Scientist: The target is a DUF3253 domain-containing protein from Pseudomonadota: MIDSDPIDRISAAIMDYLAIRPQAADSLEGIHHWWINWAGQEAPLEMTQLALESLAAKGQLQVRLLAGREIWSRAPAKQG

The starting antibody Fv, with heavy (HC) and light (LC) chains each numbered sequentially, is: VH: QVQLKQSGPGLVQPSQSLSITCTVSGFPLKYHRIHWVRQSPGKGLEWLGVIRIAGIKFYNTPFTSRLSINKDNSKSQVFFKMNSLQSNDTAIYYCAREEVPDNSPLDYWGQGTLVTVSA VL: DILLTQSPVILSVSPGERVSFSCRASQSIGENLHWYQQRTNGSPRLLIKYASTLADGIPSRFSGSGSGTDFTLSINSVESEDIADYYCQQAYEYPLTFGAGTKLELK

Colleague: All structures and binding effects here are computed, not measured.

Scientist: In the first trial, is the variant with HC R52→E, A54→Y and N103→W predicted to bind more tightly than the starting design?

Colleague: No, far less tightly. Originally, HC R52 forms salt bridges with target E53 and E70, HC A54 rests against E53, and HC N103 touches L65 and E70 while hydrogen-bonding to the G68 backbone. The variant has no reliable pose. Placing glutamate beside acidic residues plausibly causes repulsion, but the bulky aromatics could also contribute.

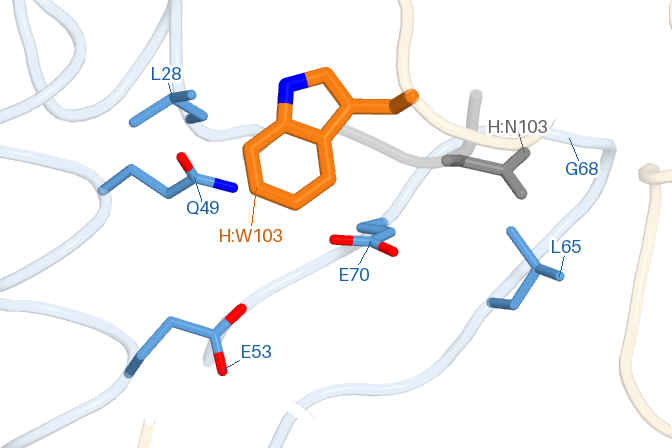
HC N103→W laid onto the earlier pose near target L65, G68 and E70, with the old side chain gray, the new one orange and target residues blue. The close-ups each come from a single predicted structure, whose polar contacts are dashed; the text goes by what most predictions agree on, which may be fewer bonds.

Scientist: What does HC D102→S do to binding?

Colleague: It weakens predicted binding. This CDR-H3 aspartate lies near target E29 and E70, so removing its charge might seem helpful. But serine only grazes Q49 and E70, HC P101 loses its hold on target Q49, and LC Y92 loses its backbone hydrogen bond to target A67. The aspartate may support the loop's shape.

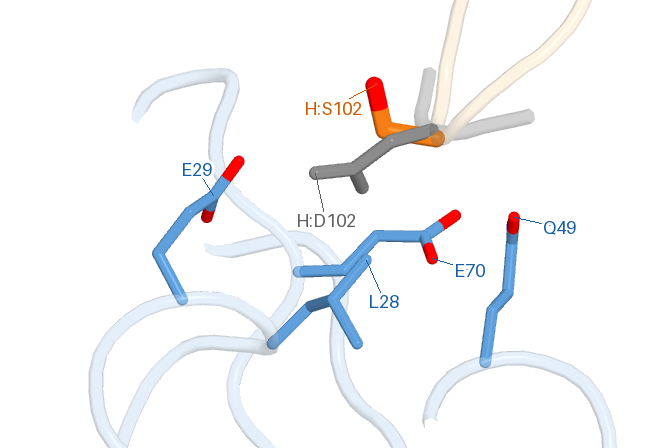
HC D102→S with target E29, Q49 and E70.

Scientist: Is binding enhanced by HC I53→H with D102→N?

Colleague: No, it is predicted to diminish. In CDR-H2, histidine gains a hydrogen bond to target E53 but gives up isoleucine's contact with L50, which HC Y31 picks up. Asparagine makes no lasting target contact, HC P101 again leaves Q49, and HC N103 leaves L65. Either substitution could be responsible.

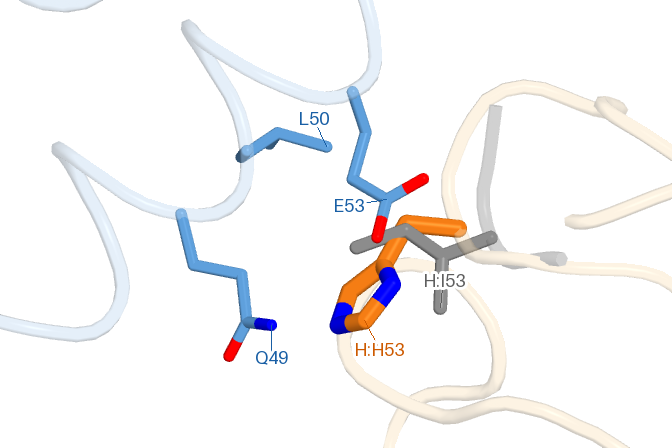
HC I53→H with target Q49, L50 and E53.

Scientist: What happens to binding with HC I53→F, HC D102→S and LC A91→T?

Colleague: It likely goes down sharply. Phenylalanine keeps isoleucine's contacts with target Q49, L50 and E53, and threonine, like alanine, only brushes L65 and G68. Serine hydrogen-bonds to Q49, while HC P101 loses that residue. The serine is unfavorable alone, but these contacts don't explain the larger drop.

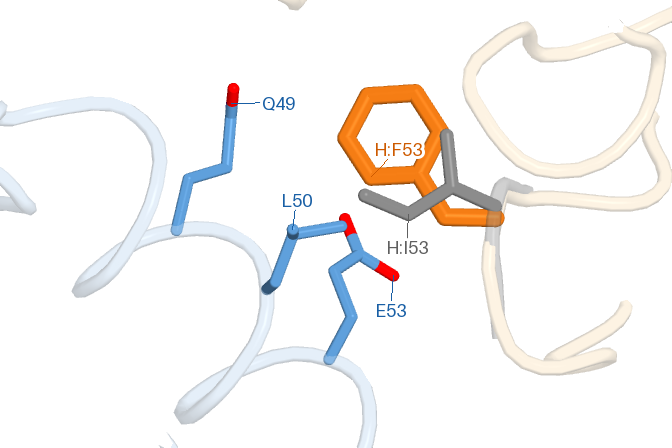
HC I53→F with target Q49, L50 and E53.

Scientist: Tell me whether LC Y94→L gains or loses affinity.

Colleague: It gains predicted affinity and becomes the running best. Both side chains at this CDR-L3 position lie against L65 on a target strand. The partner is unchanged, so I can only infer that the smaller, aliphatic leucine fits that hydrophobic spot better.

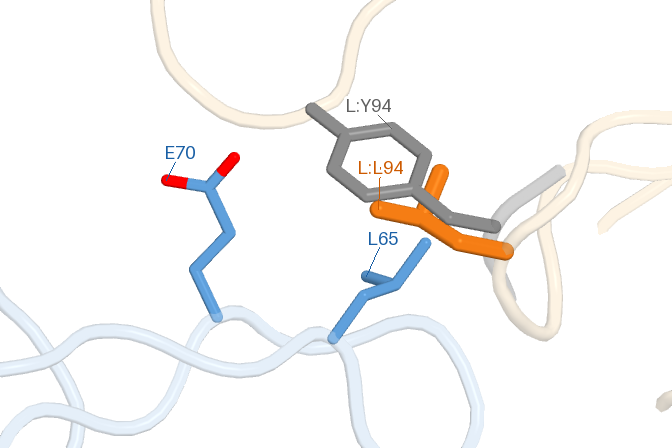
LC Y94→L with target L65 and E70.

Scientist: Does adding LC L96→M give tighter binding than the running best?

Colleague: No, the model has it binding far less tightly. Neither residue touches the target consistently, yet HC N103 loses its contact with target L65. This position commonly sits where the antibody chains meet, so the leucine may support the neighboring loops.

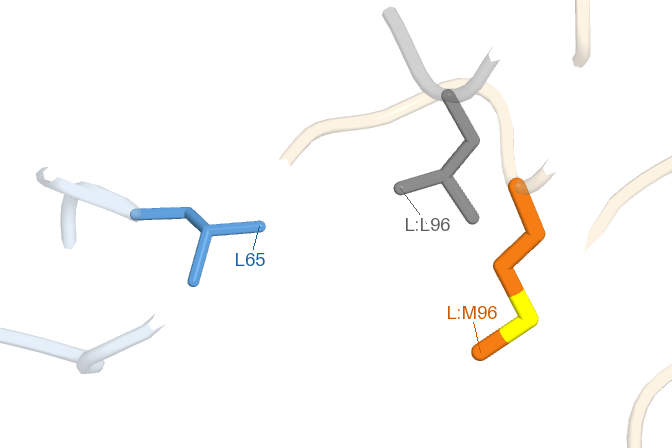
LC L96→M with target L65.

Scientist: What do HC F58→Y, HC D102→G and LC L96→M do together?

Colleague: They greatly weaken predicted binding. HC F58 had rested on target V63, and HC D102 lay near E29 and E70, but now no dependable pose emerges. The methionine is already costly alone, and glycine may loosen CDR-H3, so we learn little about the tyrosine.

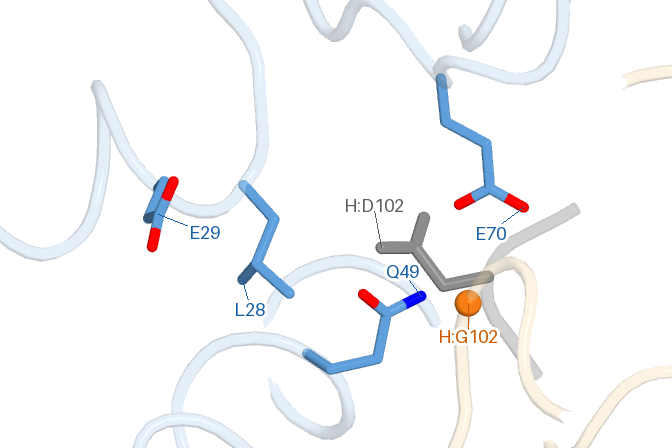
HC D102→G with target L28, E29, Q49 and E70.

Scientist: Is binding enhanced by LC E93→W?

Colleague: No, it is greatly diminished in the prediction. The glutamate only skims target L65, and with tryptophan the complex cannot be placed with confidence. A large ring might disturb the adjacent LC Y92, whose backbone hydrogen-bonds to target A67 and G68, though that is conjecture.

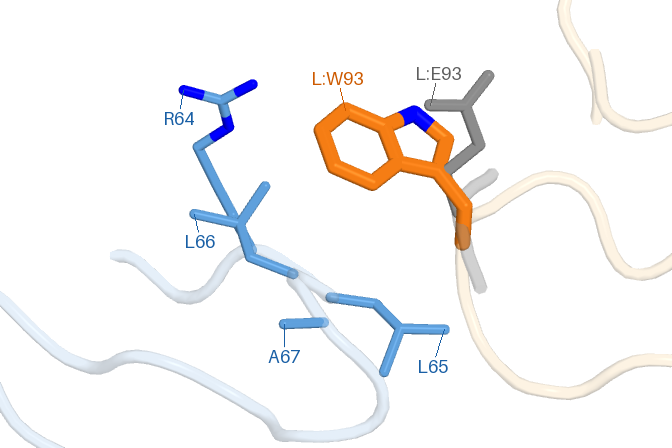
LC E93→W with target R64, L65, L66 and A67.

Scientist: What happens with HC I56→V and N103→E?

Colleague: Binding likely goes down. Valine covers target A56 and A57 as isoleucine does. Glutamate, however, gives up asparagine's contacts with L65 and E70 and its hydrogen bond to the G68 backbone, and HC P101 loses its bond to Q49. I suspect the glutamate, which cannot donate that hydrogen bond and brings negative charge toward E70, but it isn't tested alone.

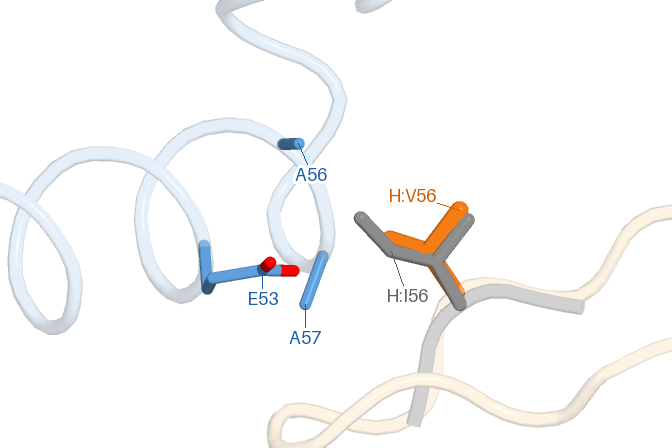
HC I56→V with target E53, A56 and A57.

Scientist: Does HC I53→L with LC Y92→K gain or lose affinity?

Colleague: It loses a great deal of predicted affinity. In the running best, HC I53 touches target L50 and E53, while LC Y92 lies against A67 and pairs backbones with A67 and G68. The variant has no trustworthy pose. Leucine is the milder change, so losing the aromatic ring seems the likelier cause.

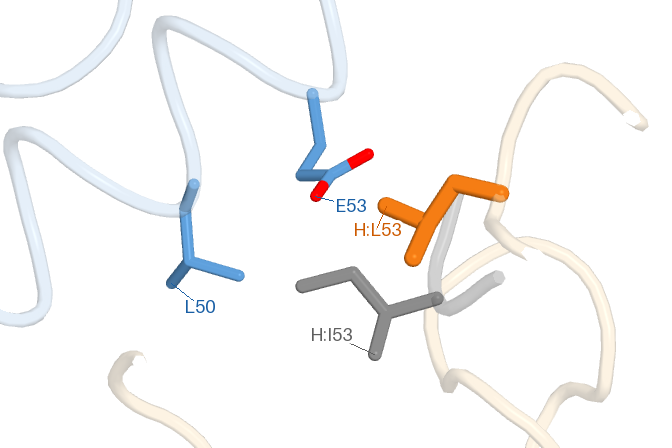
HC I53→L with target L50 and E53.

Scientist: Does the LC L96→V variant bind more tightly than the running best?

Colleague: No, it is expected to bind far less tightly. Valine, like leucine, makes no persistent target contact, so the contacts offer no explanation. Since both flexible methionine and shorter valine fare badly, leucine's particular shape may matter within the antibody.

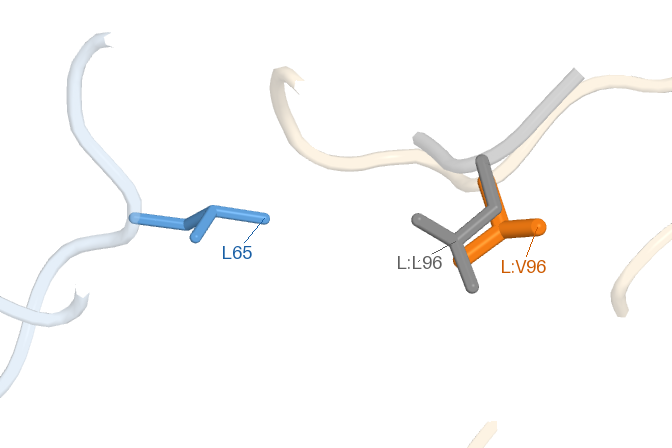
LC L96→V with target L65.

Scientist: What do HC R33→K and V100→M do to binding?

Colleague: They strengthen predicted binding, and both enter the running best. In CDR-H1, lysine keeps arginine's salt bridge to target E70 but drops the one to E53. In CDR-H3, methionine reaches E46, Q49 and L50 on a target helix, where valine had no regular contact. HC P101 moves from Q49 to target L28, which HC D102 also touches, and HC R52 gains V63. The added packing may outweigh the lost salt bridge, though neither substitution is isolated.

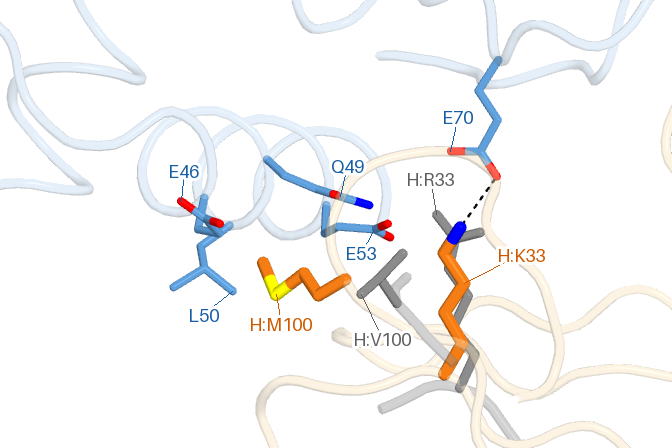
HC R33→K and V100→M with target E46, Q49, L50, E53 and E70.

Scientist: Is binding enhanced by HC I53→L, I56→V and P101→L?

Colleague: Yes, the prediction is enhanced binding, and all three carry forward. HC L53 keeps target Q49 and E53 but not L50, and HC V56 keeps A56 and A57. Where proline touched only L28, HC L101 reaches L28, L45 and E46, although HC M100 releases Q49 and L50, and HC D102 releases L28. Covering the target's leucines is a plausible source of the gain, but the credit belongs to the set. Its other two substitutions appeared in losing combinations, which shows how little those say about each member.

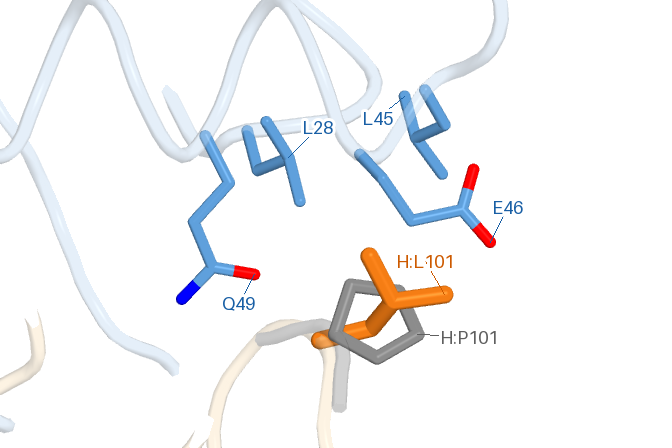
HC P101→L with target L28, L45, E46 and Q49.

Scientist: What happens with HC R52→T, L101→F and D102→N?

Colleague: Binding likely falls steeply. The substitutions remove the arginine that pairs with target E53 and E70, enlarge the residue against L28 and L45, and alter HC D102, which by now hydrogen-bonds to the E70 backbone. No convincing pose remains, so I can't divide the blame.

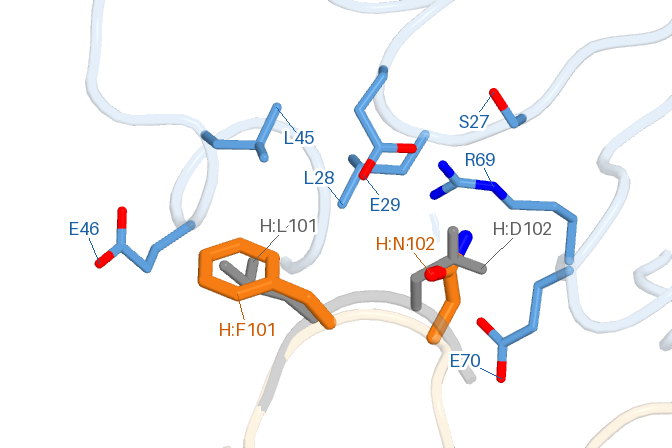
HC L101→F and D102→N with target L28, E29, L45, E46 and E70.

Scientist: Tell me whether HC Y31→L gains or loses affinity.

Colleague: Neither; predicted affinity is about the same, and the running best keeps tyrosine. Both residues lean on target L50, suggesting that this CDR-H1 contact needs nonpolar surface more than a ring or hydroxyl.

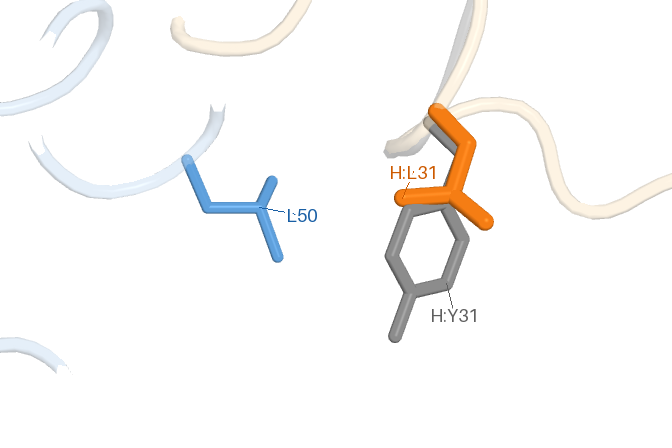
HC Y31→L with target L50.

Scientist: Does HC L53→Y with LC E93→Y bind more tightly than the running best?

Colleague: No, far less tightly in the model. HC Y53 keeps target E53 but loses Q49, while LC Y93 reaches G68 and R69, unlike the glutamate that merely brushed L65. The pose shifts: HC R52 and A54 stop packing against E53, HC V56 trades target A56 for V63, and HC F58 gains R64 and L65. The new rings may pull the antibody out of a better fit.

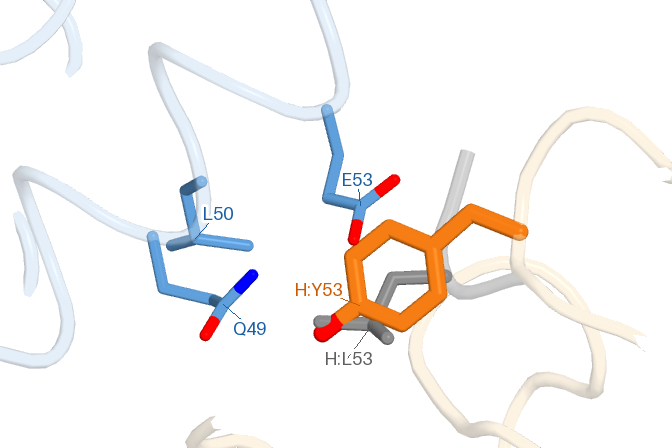
HC L53→Y with target Q49, L50 and E53.

Scientist: What do HC R52→F, HC L53→F and LC L94→M do to binding?

Colleague: They weaken it greatly, by prediction. HC F52 lies against target E53, E70 and W72 but cannot form arginine's salt bridges. HC F53 now reaches E46 and L50 as well as Q49, the CDR-H2 backbone hydrogen-bonds to E53, and LC M94 keeps L65. Meanwhile HC V56 leaves A56 and A57. The new contacts apparently cannot replace the lost ones.

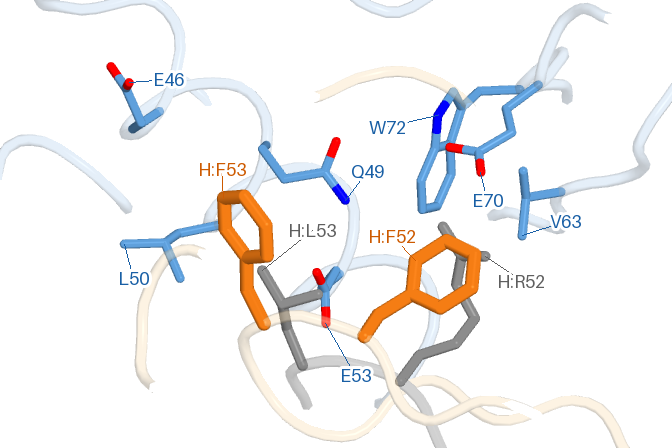
HC R52→F and L53→F with target E46, Q49, L50, E53, E70 and W72.

Scientist: Is binding enhanced by HC R52→G?

Colleague: No, predicted binding is greatly diminished. Glycine hardly reaches target E53, and the salt bridges and V63 contact disappear. The backbones of HC L53 and A54 bond to E53 instead, while HC V56 loses A56 and A57, and HC M100 loses E46. This isolates the arginine and, with the other replacements, suggests that its charge and reach anchor the interface.

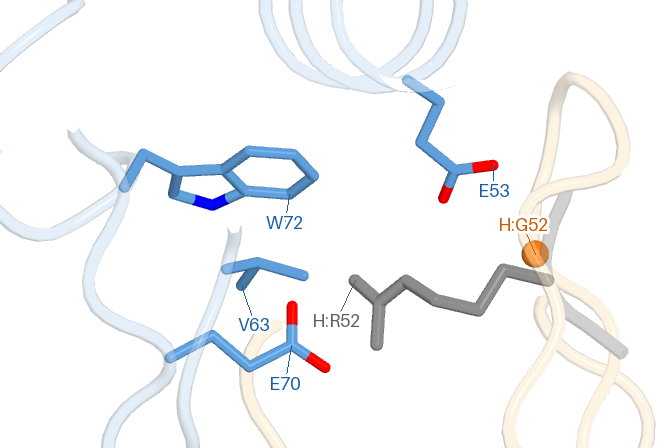
HC R52→G with target E53, V63, E70 and W72.

Scientist: Which design is best overall?

Colleague: The one carrying LC Y94→L and HC R33→K, I53→L, I56→V, V100→M and P101→L. It is predicted to bind far better than the start, with a confidently modelled interface: VH: QVQLKQSGPGLVQPSQSLSITCTVSGFPLKYHKIHWVRQSPGKGLEWLGVIRLAGVKFYNTPFTSRLSINKDNSKSQVFFKMNSLQSNDTAIYYCAREEMLDNSPLDYWGQGTLVTVSA VL: DILLTQSPVILSVSPGERVSFSCRASQSIGENLHWYQQRTNGSPRLLIKYASTLADGIPSRFSGSGSGTDFTLSINSVESEDIADYYCQQAYELPLTFGAGTKLELK

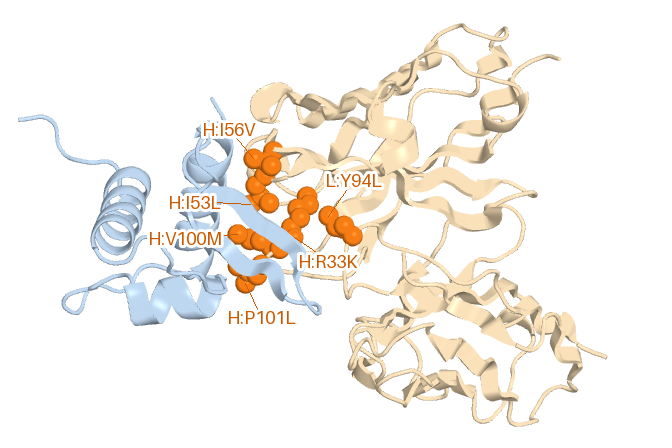
The final complex, with the target pale blue, the binder pale orange and side chains that differ from the start as orange spheres.

Scientist: What does this target want from a binder?

Colleague: The predictions favor positive charge facing target E53 and E70, above all arginine at HC 52, with HC K33 also pairing with E70. Around that they favor nonpolar side chains: HC L101 on target L28 and L45, HC M100 by E46, HC L53 by Q49 and E53, HC V56 on A56 and A57, HC F58 on V63, and LC L94 on L65. HC 31 accepts tyrosine or leucine against L50.

They also favor keeping HC N103 and LC Y92, which hydrogen-bond to the target's A67–G68 loop, along with HC D102 despite its charge and LC L96 despite its lack of direct contact. They disfavor aromatics at LC 93 and, though only tested in combinations, aromatics at HC 53 and new acidic residues facing the target's glutamates.